# Designing a nanobody against a GIY-YIG nuclease family protein

The site on this GIY-YIG nuclease family protein, from unclassified Betaproteobacteria, poses a mixed chemical problem. Aromatic and aliphatic side chains lie beside charged and polar ones, across helices and loops, so a binder has to cover greasy surface without stranding groups that would otherwise be hydrated. All structures and binding effects described here are inferred by computation, and none is measured.

Target sequence: MLRGIVTARSLMSITSASIPFTESLIANAPQAPGVFALWAGGGIVYYGRAMTIRIALDEQLRARMLSGERVSGCSWEVAADPEQRQRELMFGYLAAHQRMPLWNDPQRLPTC

Starting nanobody (VHH): EVQLVESGGGLVQAGGSLRLSCVASGIIISTDDLAWYRQPPGNERDWVATIPPSGTFYADSVKGRFTVSRDNAKNTLYLQMNSLEPEDTATYYCWDFNRQIWGQGTLVTVSS

In silico complex, binder last:
């Protein structure tokens, strides 16, 4: 990015900021298609896609309450093509970190 | 009855080449996000390469030496491995991100 061309726009992104993963705060999530990230241990542990971001985050919160898995934060991004956007984020993470986010990582599954 | 079966592994001298194949049965993989992983002896599985329907991604350690490709008519994923090094010794697995299944693996041994 050149300093003189792009100034203050798009300072928020799914990868740079999160909000606490609580029922009250995710109630503000869009009722729109897109993607979300779950955060734990100071980093992103999962990229998901949704036809309705708010509904998907509610489901994730409920699932984590039942399983006891700790999620400290979440972030989201509205996207017209959630599958393509999730793919971009997951594979971008993979290229940058040489591994998938923990909960997208296939090495957690047994081989046949 | 759904499975991925790797083949093409074997013993090869450093500097040599091998082509691995991963044939899918019981599913059609033409639009799937596919990957190669490898497990060196005594270590965890490491990511090698990923091929979505469009584009390719490589681990830094194999860039320029390995090429991932697919042949949708044969329902097959390939890994062309050139300039092999002893550090490439591993069991190589294919992975389907969409189906979340592993192949059974094919052993590659690179001798110095």
């Amino acid at each position: 990015m050149l300093r003189g061309i792009v100034t203050a726009r798009s300072l928020m992104s799914i990868t740079s900021a999160s909000i606490p993963f609580t029922e009250s705060l995710i109630a503000n999530a869009p009722q729109a298609p897109g993607v979300f990230a779950l955060w734990a241990g100071g980093g992103i542990v999962y990229y998901g896609r949704a036809m309705t971001i708010r509904i998907a985050l509610d489901e994730q919160l409920r699932a984590r309450m039942l399983s006891g898995e700790r999620v400290s934060g979440c972030s989201w991004e509205v996207a017209a093509d959630p599958e393509q956007r999730q793919r971009e984020l997951m594979f971008g993470y993979l290229a940058a970190h040489q591994r998938m986010p923990l909960w997208n990582d296939p090495q957690r599954l047994p081989t046949c | 009855e759904v499975q991925l079966v790797e083949s093409g592994g074997g013993l090869v001298q450093a500097g040599g080449s091998l082509r691995l194949s991963c044939v899918a049965s019981g599913i059609i993989i033409s639009t799937d996000d596919l990957a190669w992983y490898r497990q060196p002896p005594g270590n965890e599985r490491d990511w090698v390469a990923t091929i979505p329907p469009s584009g390719t991604f490589y681990a830094d350690s194999v860039k320029g030496r390995f090429t991932v490709s697919r042949d949708n008519a044969k329902n097959t994923l390939y890994l062309q491995m050139n300039s092999l090094e002893p550090e490439d010794t591993a069991t190589y697995y294919c992975w389907d991100f969409n189906r979340q299944i592993w192949g059974q693996g094919t052993l590659v041994t690179v001798s110095s």

Numbering is sequential along each chain and follows no antibody scheme. At the start, binder Asp33, Thr50, Pro52, Phe57 and Phe97 surround target Phe91, while binder Tyr37, Trp95 and Trp102 meet target Pro106. Each design mutates the incumbent, the best binder so far, and is compared with it.

## 1. Asn98Asp

Asn98Asp, in CDR3, is predicted to be beneficial. The asparagine has no stable partner, whereas aspartate forms a salt bridge with Arg87 on a target helix. The side chains are nearly the same size, so the added charge probably explains the gain. This design becomes the incumbent.

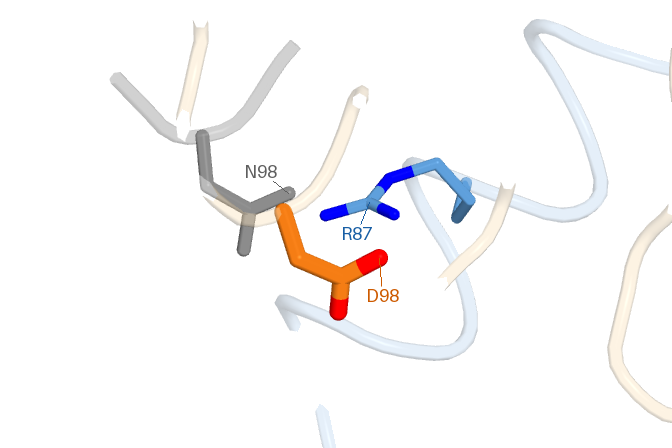
Asn98Asp beside target Arg87, with the old side chain in gray, the new one in orange and the target in blue. Throughout, dashed lines are the polar contacts of just the one model drawn; the description keeps to bonds found in a majority of the models.

## 2. Ile28Thr

The CDR1 mutation Ile28Thr is predicted to be neutral. Neither residue holds a contact with the target, which may be why added polarity matters little. Binder Phe97 picks up target Met90, but the incumbent keeps Ile28.

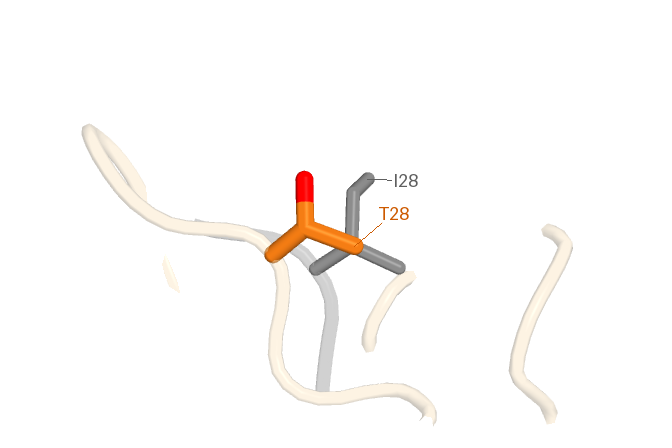
Ile28Thr, with no target residue near enough to draw.

## 3. Asp33Glu

Asp33Glu, also in CDR1, is strongly disfavored by the calculation. Aspartate pairs with target Arg87 and lies against both it and target Phe91, while the glutamate variant cannot be placed reliably. Charge is conserved, so the extra methylene may be too much for this spot.

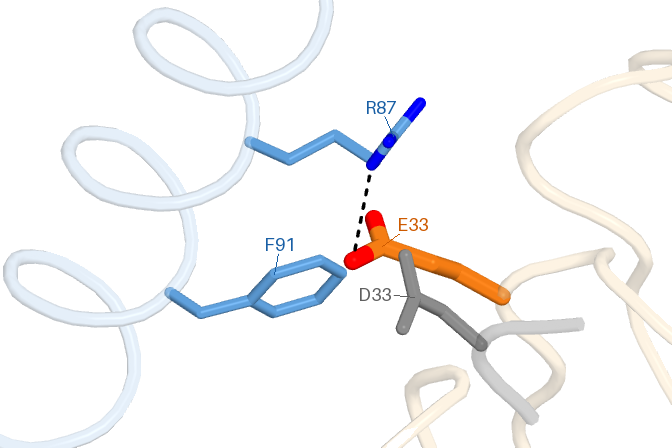
Asp33Glu with target Arg87 and Phe91.

## 4. Arg99Thr

With Arg99Thr in CDR3, the design ranks far lower. The arginine has no persistent target contact, yet its replacement leaves the binding mode uncertain. The contacts do not explain this, though loop shape or overall charge could be involved.

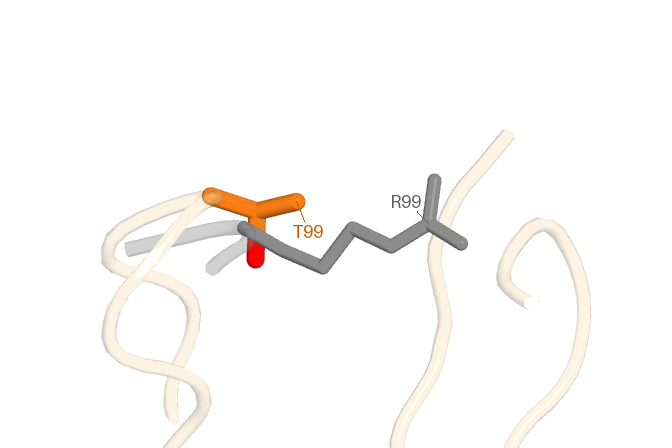
Arg99Thr, with no target residue within drawing range.

## 5. Thr50Ser

The predicted effect of Thr50Ser, in CDR2, is strongly negative. Threonine rests on target Phe91, and with serine no dependable complex emerges. The missing methyl group may be needed to cover the aromatic ring.

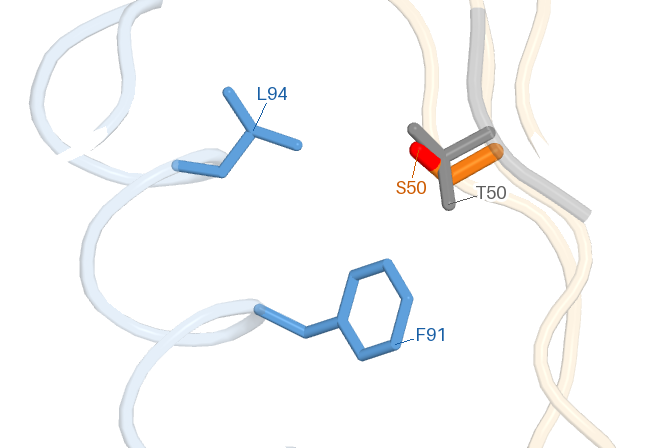
Thr50Ser near target Phe91 and Leu94.

## 6. Asp98Tyr

Asp98Tyr, in CDR3, is predicted to be highly deleterious. The salt bridge to target Arg87 gives way to a glancing contact with target Glu83, and binder Asp33 no longer packs against that arginine. A bulky, uncharged ring appears to be a poor substitute for the carboxylate.

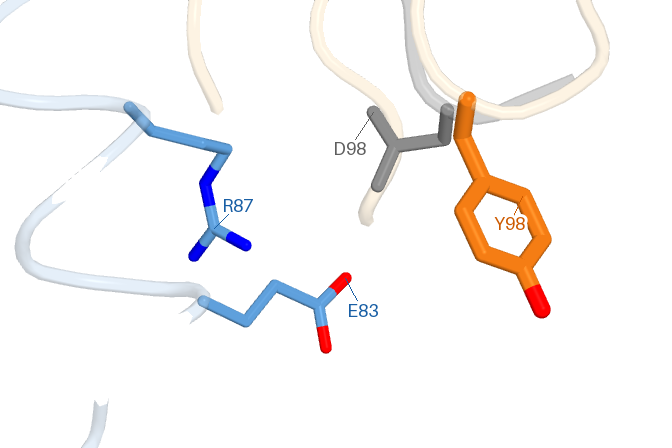
Asp98Tyr with target Glu83 and Arg87.

## 7. Thr50Asp

The calculation strongly disfavors Thr50Asp in CDR2. The incumbent's threonine contacts target Phe91, but the variant has no well-defined placement. Burying a carboxylate against a nonpolar ring would plausibly cost hydration and return little.

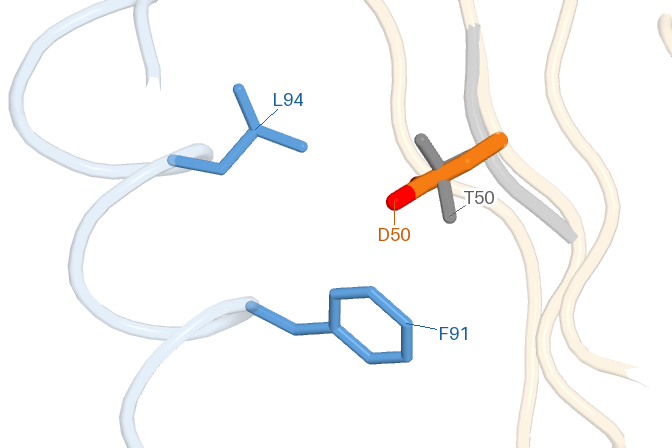
Thr50Asp superimposed on the incumbent's pose, near target Phe91 and Leu94.

## 8. Thr50Asn, Tyr58Pro, Trp95Gly and Phe97Ile

Combining Thr50Asn and Tyr58Pro in CDR2 with Trp95Gly and Phe97Ile in CDR3 gives a design that ranks far lower. In the incumbent, Thr50 meets target Phe91, Tyr58 grazes target Gln98, Trp95 covers target Pro106 and Leu109, and Phe97 lies against target Phe91 and Met100. The variant yields no trustworthy arrangement. Loss of aromatic surface is a plausible cause, but no single mutation can be blamed.

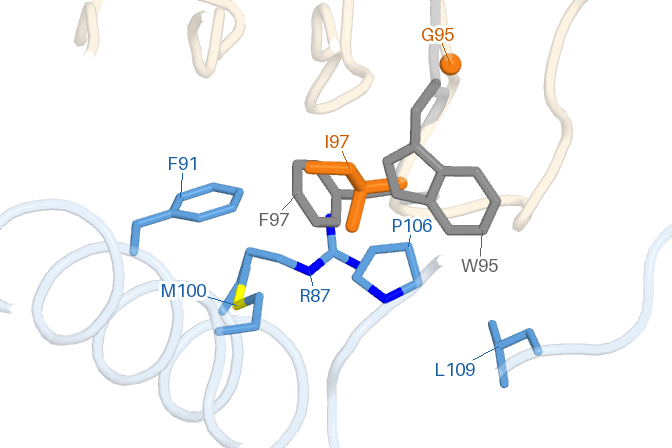
Phe97Ile and Trp95Gly overlaid on the incumbent's pose, with target Arg87, Phe91, Met100, Pro106 and Leu109.

## 9. Asp98Phe

Asp98Phe, in CDR3, has a strongly negative predicted effect. Like tyrosine, phenylalanine gives up the ion pair with target Arg87 and only brushes target Glu83. The shared result suggests that lost charge or added bulk matters more than tyrosine's hydroxyl.

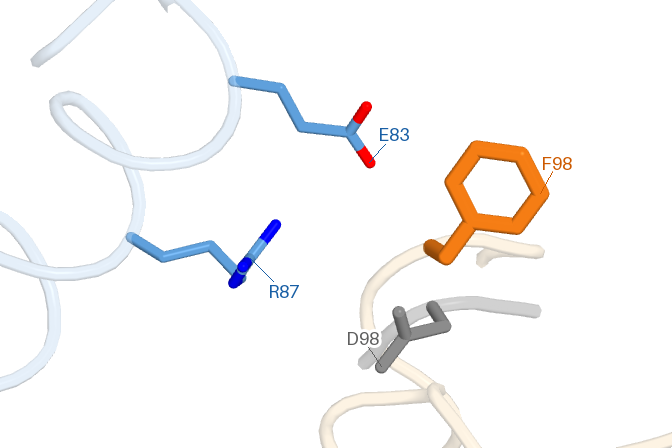
Asp98Phe with target Glu83 and Arg87.

## 10. Phe97Arg

Phe97Arg, in CDR3, is predicted to be severely deleterious. The phenyl ring sits against target Phe91 and Met100, and with arginine the binder's position becomes uncertain. A guanidinium group probably suits neither that nonpolar patch nor the positive charge of nearby target Arg87. The incumbent still carries Asn98Asp alone.

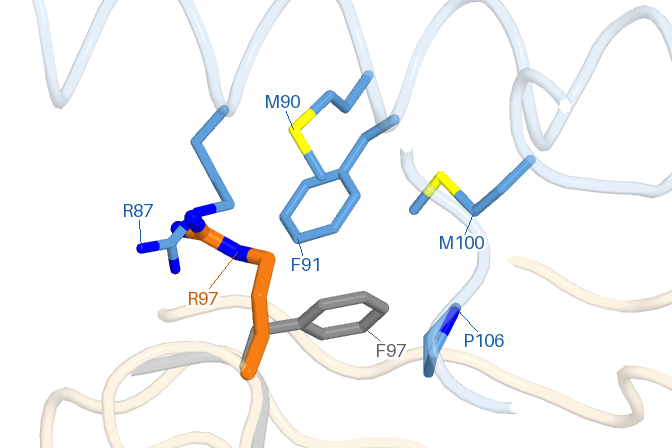
Phe97Arg laid onto the incumbent's pose, among target Arg87, Met90, Phe91, Met100 and Pro106.

## 11. Thr50Leu

Thr50Leu, in CDR2, is favored by the calculation. Leucine keeps the contact with target Phe91, although binder Pro52 and Phe57 lose theirs and binder Asp33 stops packing against target Arg87. A larger, wholly nonpolar side chain may cover the ring better, consistent with the poor showing of serine and aspartate. Leu50 joins Asp98 in the incumbent.

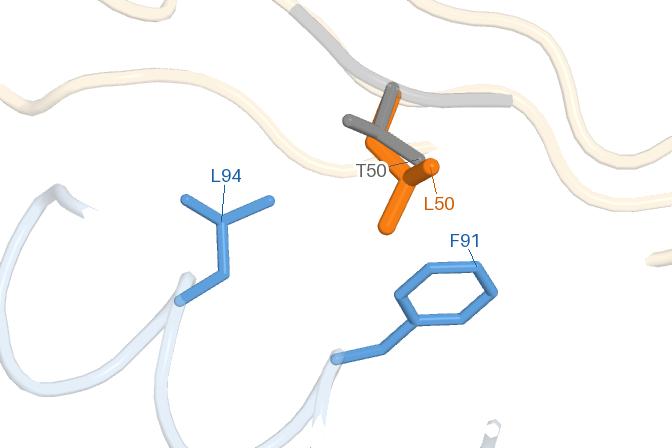
Thr50Leu near target Phe91 and Leu94.

## 12. Pro52Val, Phe97Trp, Arg99Lys and Gln100Arg

Pro52Val in CDR2, together with Phe97Trp, Arg99Lys and Gln100Arg in CDR3, has a positive predicted effect. Binder Val52 reaches target Phe91, which the proline no longer holds. Binder Trp97 retains phenylalanine's contacts with target Phe91, Met100 and Pro106, extends to target Met90, and makes a backbone hydrogen bond to target Arg87.

Binder Lys99 skims target Cys112, where the arginine has no lasting partner. At binder position 100, a faint contact with target Leu109 is replaced by a hydrogen bond between the backbones of Arg100 and target Cys112. Broader nonpolar coverage and new hydrogen bonds may both help, but their contributions cannot be separated. All four mutations enter the incumbent.

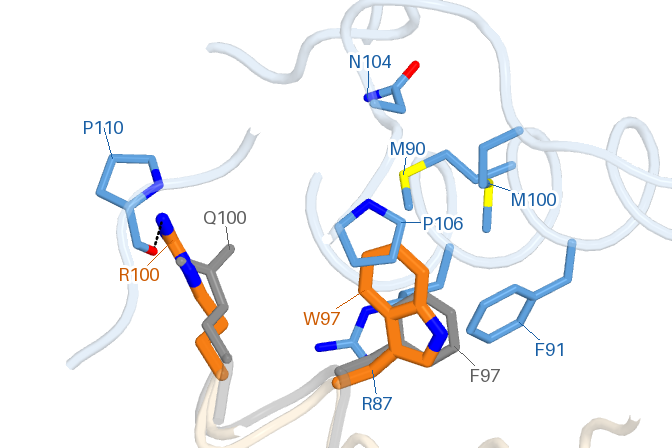
Phe97Trp and Gln100Arg with target Arg87, Met90, Phe91, Met100, Asn104, Pro106 and Pro110.

## 13. Leu50Ile

The CDR2 mutation Leu50Ile ranks far lower. Isoleucine still meets target Phe91 and adds target Leu94. Elsewhere, binder Trp47 gains a hydrogen bond to the backbone of target Gln98, and binder Phe57 returns to target Phe91. These added contacts do not explain the drop. Since the residues are isomers, shape seems to matter as well as hydrophobicity, and Leu50 stays.

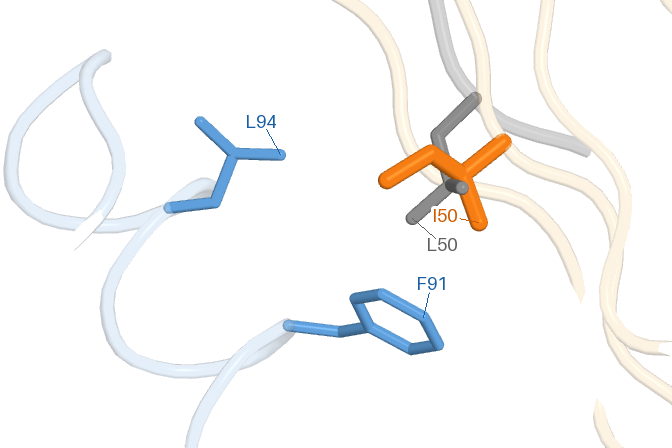
Leu50Ile near target Phe91 and Leu94.

## 14. Arg100Lys

Arg100Lys, in CDR3, leaves the ranking essentially unchanged. Lysine keeps the positive charge and trades the main-chain hydrogen bond with target Cys112 for packing against target Leu109. The exchange appears roughly even, and the incumbent stands.

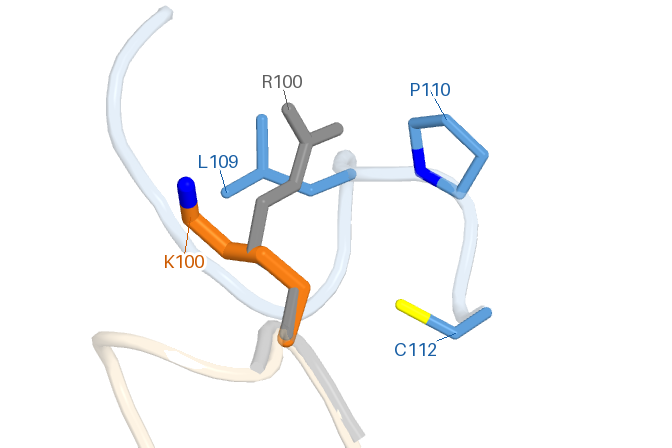
Arg100Lys with target Leu109, Pro110 and Cys112.

## 15. Arg100Leu

Arg100Leu is predicted to be neutral. In place of the hydrogen bond to target Cys112, leucine makes only light contact with target Thr111 and Cys112, while binder Ile101 settles against that cysteine. Neither the charge nor the hydrogen bond seems essential at this CDR3 position. Arg100 is retained.

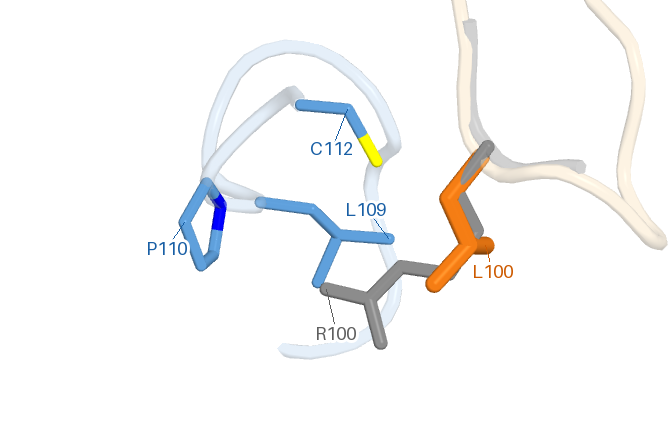
Arg100Leu with target Leu109, Pro110 and Cys112.

## 16. Asp33Glu, Tyr58Phe, Lys99Pro and Ile101Leu

Asp33Glu in CDR1, Tyr58Phe in CDR2, and Lys99Pro and Ile101Leu in CDR3 are together strongly disfavored by the calculation. Binder Glu33 preserves the salt bridge to target Arg87 and the contact with target Phe91, and binder Phe58 grazes target Gln98 as tyrosine does. Binder positions 99 and 101 lose their marginal contact with target Cys112.

Binder Trp97 now leans on target Arg87 but loses its hydrogen bond there, along with its packing against target Met100 and Pro106. Binder Phe57 gains target Ala95, and binder Arg100 approaches the like charge of target Arg49. Proline may reshape CDR3, though Asp33Glu is already disfavored alone in an earlier background, so the cause is unresolved. The incumbent is unchanged.

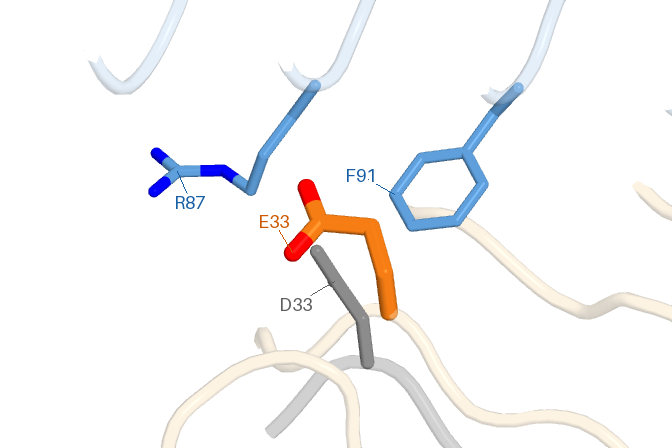
Asp33Glu beside target Arg87 and Phe91.

## The final design and what the target wants

Design 12 is the best overall and ranks far higher than the starting nanobody. It carries Thr50Leu, Pro52Val, Phe97Trp, Asn98Asp, Arg99Lys and Gln100Arg, and its interface is predicted with confidence.

Final sequence: EVQLVESGGGLVQAGGSLRLSCVASGIIISTDDLAWYRQPPGNERDWVALIVPSGTFYADSVKGRFTVSRDNAKNTLYLQMNSLEPEDTATYYCWDWDKRIWGQGTLVTVSS

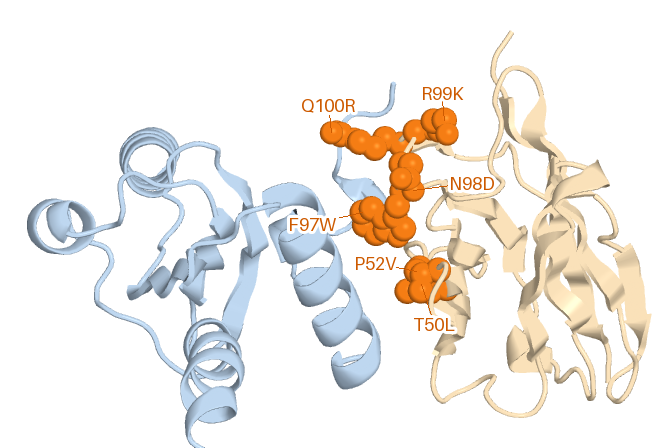
The whole final complex, with the target in pale blue, the binder in pale orange and side chains that differ from the start as orange spheres.

The predictions favor nonpolar cover for target Phe91, supplied by binder Leu50, Val52 and Trp97, although only leucine's benefit is isolated. Beside it, they favor short acidic side chains at binder positions 33 and 98, paired with target Arg87. Aromatic binder residues Tyr37, Trp95, Trp97 and Trp102 gather around target Pro106. In the binder framework, Trp47 and Asp60 hold target Gln98, and Arg45 hydrogen-bonds to target Gln107, though no mutation probes these contacts.

Binder position 100 is permissive, with arginine, lysine and leucine ranking alike. Position 99 may prefer a long basic residue despite making little contact, and threonine there is disfavored. The predictions also argue against glutamate at binder position 33, serine, aspartate or isoleucine at 50, arginine at 97, and phenylalanine or tyrosine at 98.